Client: The target is a GCN5-related N-acetyltransferase: MKEIEVIHSIRKFNRNYVRSIGLLEKSFLNTGYSLTESHILYIVKEQGKTTATEINKVLNLDEGYLSRIIKKLISNSILTKEKSKDDKRIFKISLTEKGIKEQQKLDDLSSDSVAGIISHLSLPEQEELAHSFNKIMGLLYGE

The starting antibody Fv, numbered sequentially along each chain, is: VH: QVQLQESGAEVMKPGASVKISCKATGYYLTSYKVEWMKQRPGGGLEYIGEIYPKDDEIYYNEKFKGKATFTADTSSNTAYMQLSSLTSEDSAVYYCARGYNALDYWGQGTTLTVSS VL: DIELTQSPATLSVTPGDSVSLSCRASQSVDVYLHWYQQKSHEPPRLLIKYADILHSGIPSRFSGSGSGTDFTLSINSVETEDFGMYFCGQSYSLPYTFGGGTKLEIK

Here is the predicted structure of the unmutated complex.
């Protein structure tokens, strides 16, 4: 298979999958959150009390852009920040009680969306698809 | 597939203790909270409390504080509820369920009968 | 604790009828209100989550609406397998609470 054929095949998948998971919509799953915002909330849930630096190790976004999103989420009472007890120049970021509920709702709706995408597949086909994604993760990200 | 399987029906004497198990299959127990509910015959559902096995965070409804004790064994993917100092008021069906907000999977229920 | 009041206590209907079940909260639960069905000798089954989102695998004749304190579960054209108990439950604040239920029975 020629290199150009490999590239086009992957680009074809990307175009279809972006549409399937709703990335062309104004908000993620009609929740009023962007995909990036939803991803930030997931990372903060996983890390607990964390910092913008630690969040960005995962996302690798422009620091100014990330700062603006975090500020927006704080202004909406989804995230909170407080000075670190160990170093008062550092702000720790965590989910508020409202943020925890919103993240759980986003997680639940995300699972429903995937269930919808695969609902026409038999159980063996769903397993084959999951194994194929694991193989992709290994090839692209060393996982 | 996701399933919660509870331990079998129990007949107990007043003053005894019982331990109800809730084994998860099809997912890791550490991924969701485990919620516990009580239902008396002809009655509505009553929330006992929850455990988040990821970090052992526990909440007990004040009504059941001292009555119920939650534990989880992540190696066997099983949550437990112990009920102590049983009385006839504890006779009910007990459910475990999975969730954060909505309870999307429920165990089959464990019928507890406390009689002399 | 947030009290959930369901009405009516019993609905007697003929298959093919359309019905609405009410759940009223003693204070706002935002959209953190969920609907469950319980048939005889079975555990509850989730029907509707977050007030109006149909749970995966639930027939489209079920729908939910509302926010805040007043919520409705609707069944369009009741089928024979729909008879049983219906509960609302809130996850807005601990302790979680449930309504007393509405029994849907054949006329």
């Amino acid at each position: 298979m020629k290199e150009i054929e490999v590239i086009h095949s992957i680009r074809k998948f990307n175009r279809n999958y972006v549409r399937s998971i709703g990335l062309l919509e104004k908000s993620f799953l009609n929740t009023g959150y962007s995909l990036t915002e939803s991803h930030i909330l997931y990372i903060v849930k996983e890390q607990g009390k964390t910092t913008a630096t630690e969040i960005n190790k995962v996302l690798n976004l422009d620091e100014g852009y990330l700062s603006r999103i975090i500020k927006k989420l704080i202004s909406n009472s989804i995230l909170t920040k407080e000075k670190s007890k160990d170093d008062k120049r550092i702000f720790k970021i965590s989910l508020t009680e409202k943020g925890i509920k919103e993240q759980q709702k986003l997680d639940d709706l995300s699972s429903d969306s995937v269930a919808g995408i695969i609902s026409h597949l038999s159980l063996p086909e769903q397993e084959e698809l999951a194994h194929s994604f694991n193989k992709i993760m290994g090839l692209l990200y060393g996982e | 597939q996701v399933q919660l399987q509870e331990s079998g029906a129990e007949v107990m004497k007043p003053g005894a203790s019982v331990k109800i198990s809730c084994k998860a299959t099809g997912y890791y127990l550490t991924s969701y909270k485990v919620e516990w509910m009580k239902q008396r015959p002809g009655g509505g559902l009553e929330y006992i409390g929850e455990i988040y096995p990821k970090d052992d965070e526990i909440y007990y409804n004040e009504k059941f504080k001292g009555k119920a004790t939650f534990t989880a064994d992540t190696s066997s993917n099983t949550a437990y509820m112990q009920l102590s100092s049983l009385t006839s008021e504890d006779s009910a069906v007990y459910y475990c369920a999975r969730g954060y907000n909505a309870l999307d999977y429920w165990g089959q229920g464990t019928t507890l009968t406390v009689s002399s | 604790d947030i009290e959930l009041t369901q009405s009516p206590a019993t609905l007697s209907v003929t298959p093919g009828d359309s019905v609405s079940l009410s759940c009223r909260a003693s204070q706002s639960v935002d959209v953190y209100l969920h609907w469950y069905q319980q048939k005889s000798h079975e555990p509850p089954r989730l029907l509707i989550k977050y007030a109006d989102i149909l749970h995966s695998g639930i027939p489209s004749r079920f729908s939910g609406s509302g926010s805040g304190t007043d919520f409705t579960l609707s069944i369009n054209s009741v089928e024979t397998e729909d008879f049983g108990m219906y509960f609302c439950g809130q996850s807005y604040s601990l302790p979680y609470t449930f309504g007393g239920g509405t029994k849907l029975e054949i006329k």

Consultant: All structures and outcomes here are computed predictions rather than measurements, so real binding may differ.

Client: The first trial combines heavy chain (HC) p.Tyr52Phe + light chain (LC) p.Ile53Gly + LC p.Ser91Asn. What happens?

Consultant: It ranks worse, so the start remains the working design. Originally, LC Ile53 rests against target Leu109, LC Ser91 makes a backbone hydrogen bond to target Lys101, and HC Tyr52 has no consistent contact. The variant cannot be placed reliably, and no single change can be blamed.

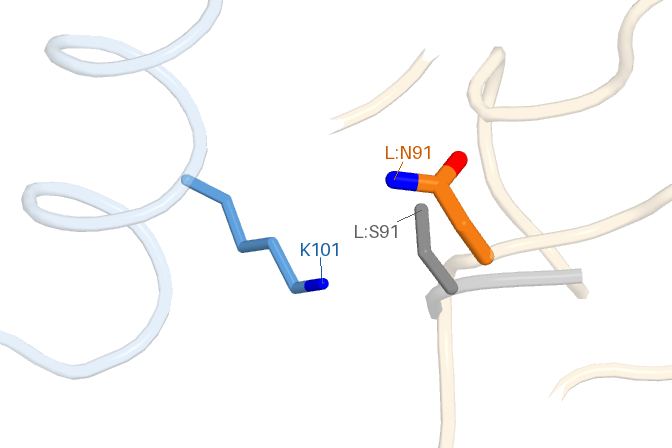
LC p.Ser91Asn beside target Lys101, with the old side chain gray, the new one orange and the target blue. In every panel, a dashed line is a polar contact in that particular model; the discussion ignores those that don't recur across predictions.

Client: What about HC p.Tyr100Asn + LC p.Val31Ser + LC p.Tyr92Asp?

Consultant: The predicted effect is positive, and all three enter the working design. LC Ser31 hydrogen-bonds to target Lys105, which valine only grazed. LC Asp92 keeps the backbone hydrogen bond to target Lys101 and adds a salt bridge to it. HC Asn100 largely loses tyrosine's packing against target Gln104, and the binder shifts. Polar partners probably suit these lysines, though this trial cannot divide the credit.

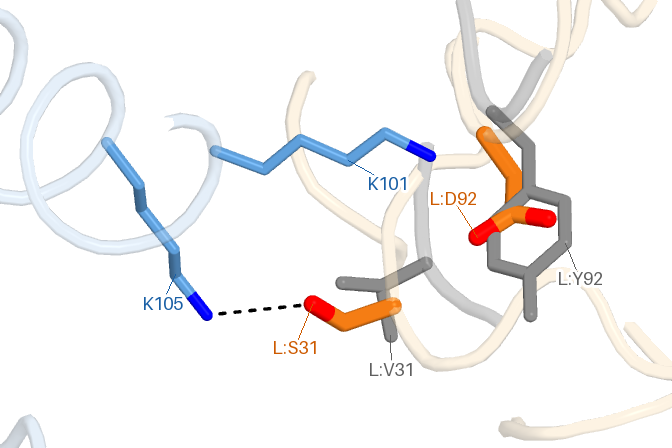
LC p.Tyr92Asp + LC p.Val31Ser with target Lys101 and Lys105.

Client: How does LC p.Lys49Thr fare?

Consultant: It is predicted to be deleterious and is dropped. This framework lysine forms salt bridges with target Asp108 and Asp112, whereas the short, uncharged threonine merely brushes target Leu109. LC Tyr50 also stops packing against Asp108. The acidic patch seems to want a positive charge with some reach.

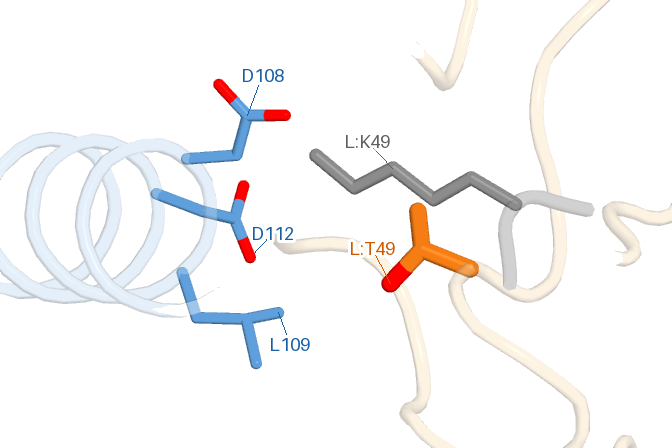
LC p.Lys49Thr with target Asp108, Leu109 and Asp112.

Client: And LC p.Tyr50Val + LC p.Ile53Trp + LC p.Asp92Gln?

Consultant: That is a large predicted loss. In the working design, LC Tyr50 in CDR-L2 lies against target Lys105 and Asp108, LC Ile53 meets target Leu109, and LC Asp92 pairs with target Lys101. The changes remove a ring, add bulk nearby and erase a charge, but without a dependable pose the cause stays open.

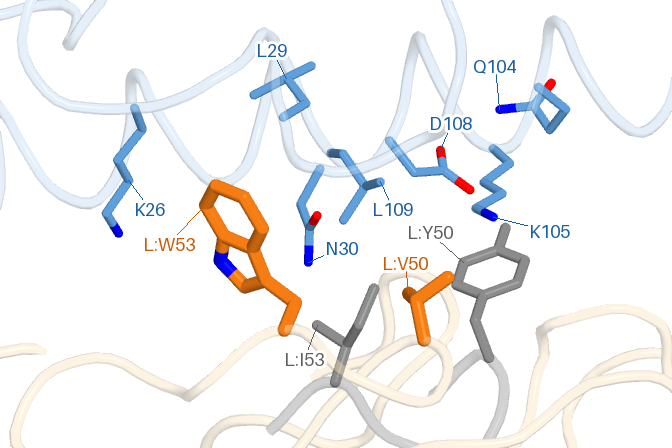
LC p.Tyr50Val + LC p.Ile53Trp amid target residues including Lys105, Asp108 and Leu109.

Client: What does LC p.Ser31Asn do?

Consultant: Its predicted effect is negative, so serine stays. This CDR-L1 position trades its hydrogen bond to target Lys105 for one to target Glu102, and the binder moves. LC Lys49 and LC Tyr50 gain packing against target Leu109 but lose their salt bridge and packing, respectively, with target Asp108. The longer side chain may favor a less useful alignment.

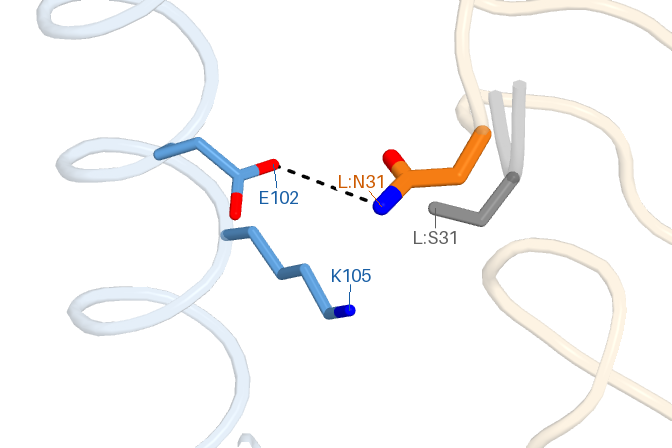
LC p.Ser31Asn with target Glu102 and Lys105.

Client: Next is LC p.Tyr32Arg + LC p.Tyr50Ser + LC p.Ser56Lys.

Consultant: This ranks far worse and is discarded. LC Tyr32 normally leans on target Lys101 and hydrogen-bonds to target Glu102, LC Tyr50 covers target Lys105 and Asp108, and LC Ser56 hardly reaches target Asp112. No convincing complex emerges. Losing both rings is a plausible cause, though not an isolated one.

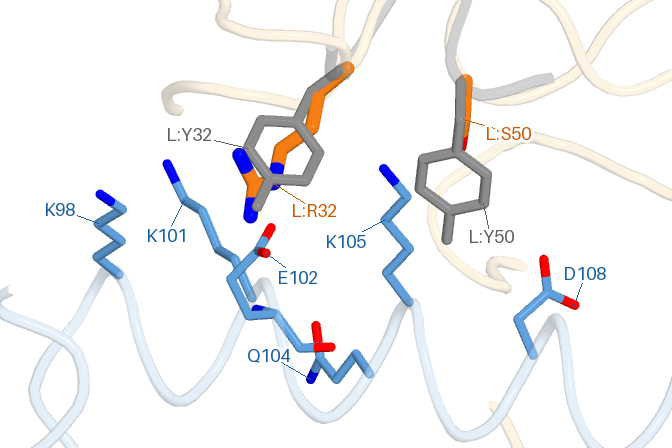
LC p.Tyr32Arg + LC p.Tyr50Ser laid onto the earlier design's pose, near target Lys101, Glu102, Lys105 and Asp108.

Client: What about LC p.Tyr32Asp alone?

Consultant: It is expected to reduce affinity sharply, so tyrosine is kept. The binder's placement becomes uncertain. Aspartate has no ring to lay along the hydrocarbon stretch of target Lys101, and it may repel target Glu102, tyrosine's hydrogen-bond partner.

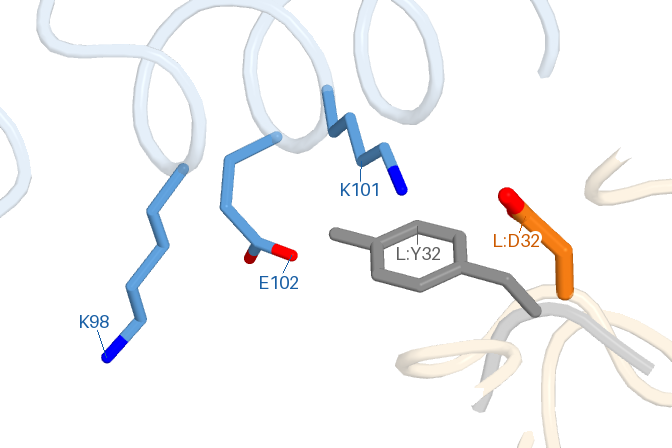
LC p.Tyr32Asp with target Lys98, Lys101 and Glu102.

Client: And LC p.Ser31Phe?

Consultant: The predicted effect is strongly negative, and the working design stands. Phenylalanine's side chain cannot reproduce serine's hydrogen bond to target Lys105 and may be too bulky here. That is an inference, since the variant has no trustworthy pose.

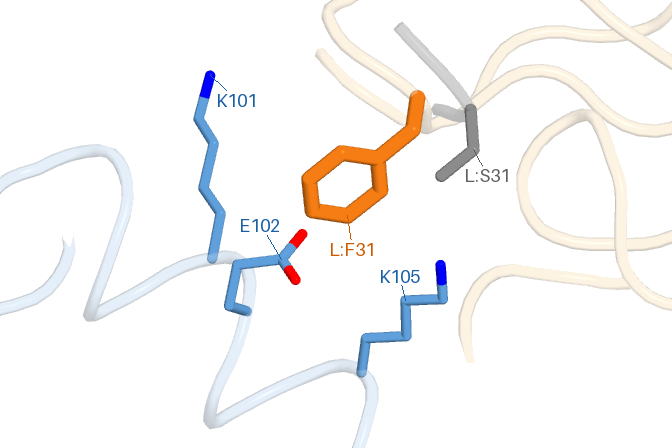
LC p.Ser31Phe with target Lys101, Glu102 and Lys105.

Client: How does LC p.Tyr32His + LC p.Lys49Arg + LC p.Tyr50Asn compare?

Consultant: It ranks far worse and is not kept. The original residues engage target Lys101, Glu102, Lys105, Asp108 and Asp112, while their replacements cannot be positioned with confidence. Arginine preserves the positive charge, but both tyrosines change too, so its own effect is unknown.

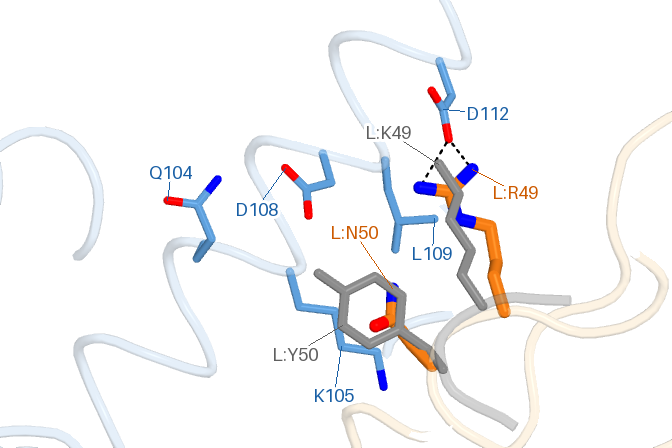
LC p.Lys49Arg + LC p.Tyr50Asn near target Lys105, Asp108 and Asp112.

Client: What happens with LC p.Tyr50Asn by itself?

Consultant: A large predicted loss follows, so LC Tyr50 stays. This change alone leaves the binding mode unresolved. A small amide probably cannot replace the broad surface that the ring presents to target Lys105 and Asp108.

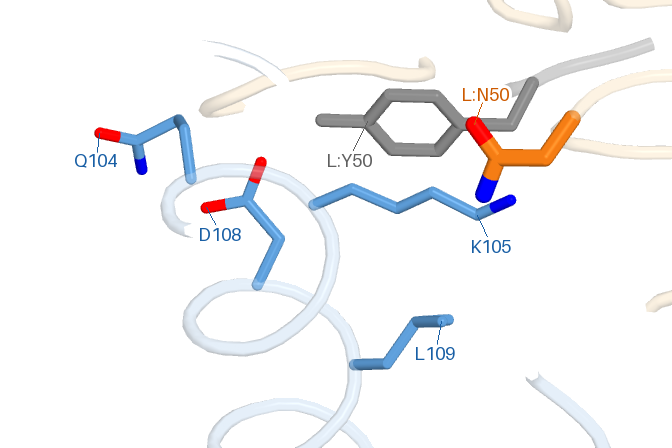
LC p.Tyr50Asn with target Gln104, Lys105, Asp108 and Leu109.

Client: And LC p.Asp92Trp?

Consultant: It is predicted to be neutral, and aspartate is retained. At this CDR-L3 position, packing against target Lys101 replaces the salt bridge and backbone hydrogen bond. The binder shifts, and LC Tyr32 gains a hydrogen bond to that lysine's backbone. Meanwhile, target Asp108 loses its bridge to LC Lys49 and its packing with LC Tyr50. Like charges also approach: HC Asp104 nears target Asp112, and LC Asp30 nears target Glu102. Gains and losses may roughly cancel.

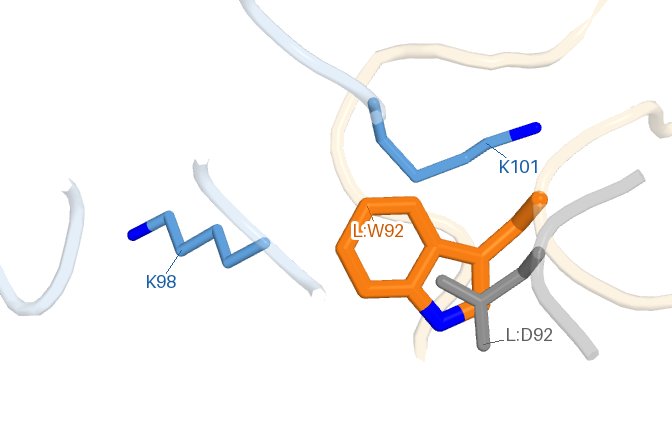
LC p.Asp92Trp with target Lys98 and Lys101.

Client: What about LC p.Ser31Val, restoring the starting residue?

Consultant: It is predicted to be highly deleterious, so serine remains. Valine lacks the hydroxyl for bonding to target Lys105, and the complex becomes poorly defined. This supports a role for serine itself, though the contacts do not explain why the start holds a pose with valine.

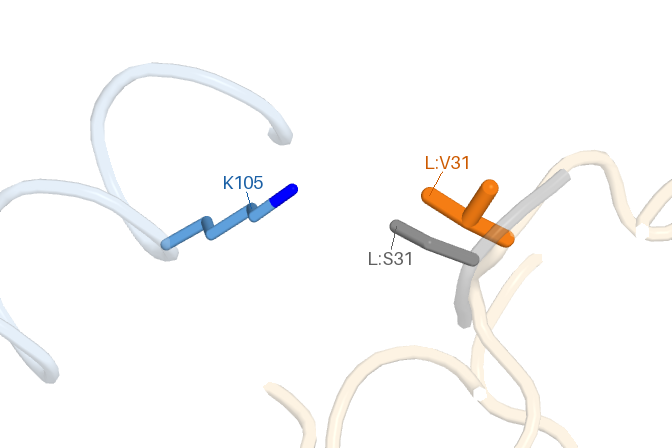
LC p.Ser31Val with target Lys105.

Client: Next comes LC p.Lys49Arg + LC p.Tyr50His + LC p.Asp92Asn.

Consultant: Affinity is expected to fall steeply, and the set is dropped. It reshapes the cation facing target Asp108 and Asp112, shrinks the ring against target Lys105, and removes the charge paired with target Lys101. Each change looks conservative, yet together they yield no reliable pose, and their shares cannot be separated.

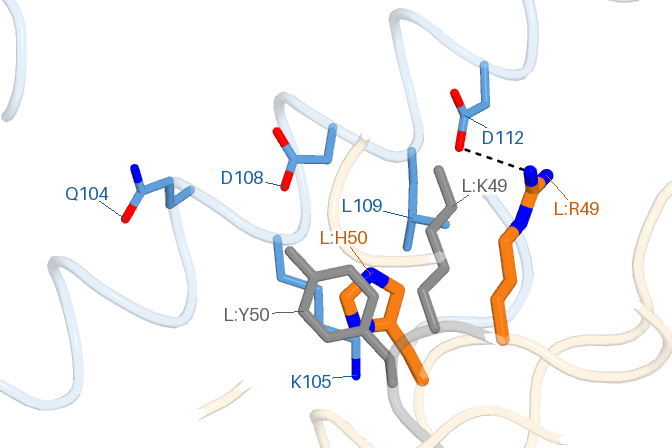
LC p.Lys49Arg + LC p.Tyr50His near target Lys105, Asp108 and Asp112.

Client: What does LC p.Ile53Ala do?

Consultant: It ranks better and joins the working design. Alanine only skims target Leu109, where isoleucine packed, but its CDR-L2 neighbor LC Tyr50 now settles against that leucine. Trimming the side chain may give the ring room to fit more closely.

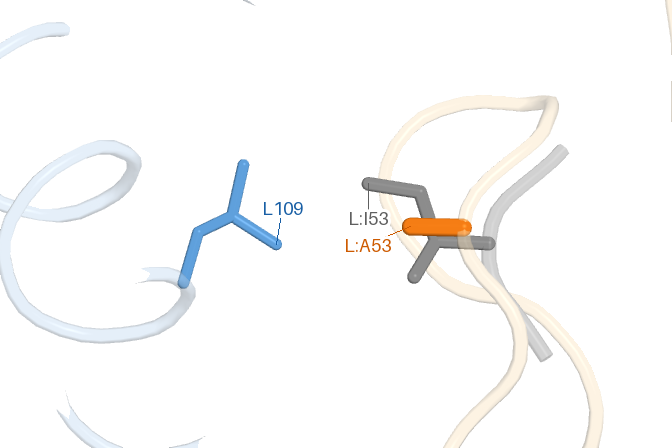
LC p.Ile53Ala with target Leu109.

Client: And HC p.Asn101Leu?

Consultant: This is expected to enhance affinity and is carried forward. HC Asn101, in CDR-H3, hydrogen-bonds to the backbone of target Lys101. Leucine instead nestles against target Lys101, Gln104 and Lys105. Those residues have polar tips but hydrocarbon stems, and covering the stems is probably worth more than the lost bond.

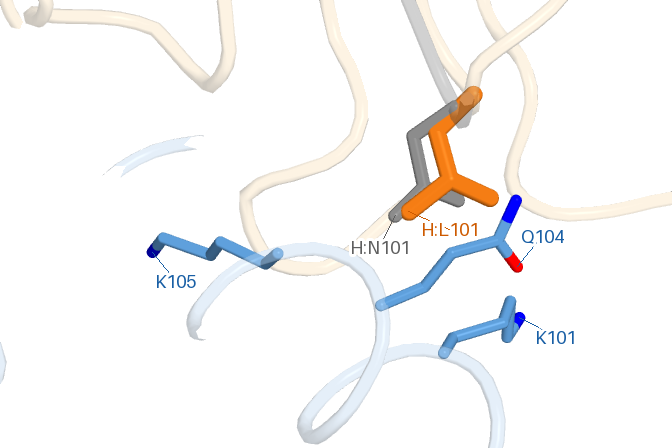
HC p.Asn101Leu with target Lys101, Gln104 and Lys105.

Client: How about HC p.Asn100Thr + HC p.Leu101Gln + LC p.Tyr32Glu?

Consultant: The predicted loss is large, leaving the working design unchanged. By now HC Asn100 hydrogen-bonds to target Gln104 and Asp108 and packs against the latter; threonine keeps only the Asp108 bond. HC Gln101 exchanges leucine's packing for a hydrogen bond to the backbone of target Lys101. LC Glu32 loses tyrosine's packing and hydrogen bonds and puts a negative charge beside target Glu102. Repulsion and lost packing may both contribute.

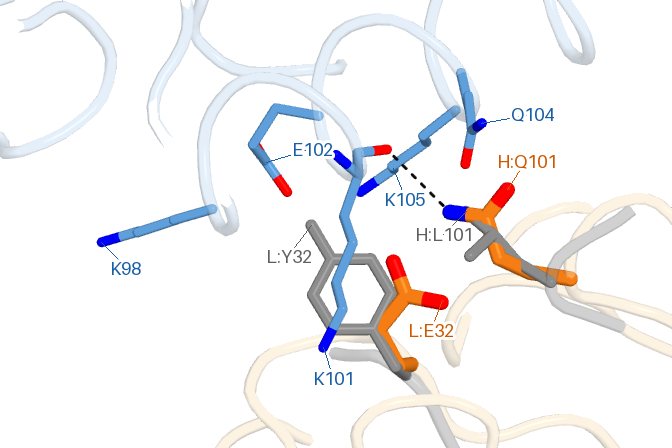
HC p.Leu101Gln + LC p.Tyr32Glu near target Lys101, Glu102, Gln104 and Lys105.

Client: Which design is best overall?

Consultant: The one carrying HC p.Tyr100Asn + HC p.Asn101Leu + LC p.Val31Ser + LC p.Ile53Ala + LC p.Tyr92Asp. It ranks far better than the start, with moderate confidence in its predicted interface.

Its sequence is: VH: QVQLQESGAEVMKPGASVKISCKATGYYLTSYKVEWMKQRPGGGLEYIGEIYPKDDEIYYNEKFKGKATFTADTSSNTAYMQLSSLTSEDSAVYYCARGNLALDYWGQGTTLTVSS VL: DIELTQSPATLSVTPGDSVSLSCRASQSVDSYLHWYQQKSHEPPRLLIKYADALHSGIPSRFSGSGSGTDFTLSINSVETEDFGMYFCGQSDSLPYTFGGGTKLEIK

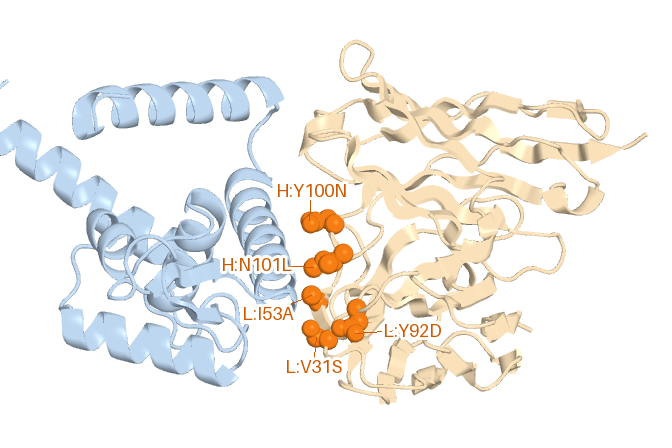
The whole final complex, with the target pale blue, the binder pale orange and side chains that differ from the start as orange spheres.

Client: So what does this target want from a binder?

Consultant: The predictions favor matching the charges along the target's helical face from Lys101 to Asp112 while covering the side-chain stems. Tyrosines are central: LC Tyr32 against target Lys101 and Glu102, and LC Tyr50 across target Lys105, Asp108 and Leu109, apparently helped by a small alanine at LC 53. Hydrophobic HC Leu101 adds packing, while polar HC Asn100 bonds to target Gln104 and Asp108, although its separate benefit is untested.

They also favor a small hydrogen-bonding serine at LC 31 for target Lys105, and a long, positive lysine at LC 49 for target Asp108 and Asp112. LC 92 is more tolerant, with charge pairing or aromatic packing against target Lys101 ranking similarly. They argue against replacing either tyrosine with a smaller polar residue, placing an acid at LC 32 beside target Glu102, enlarging LC 31, or giving up the charge at LC 49.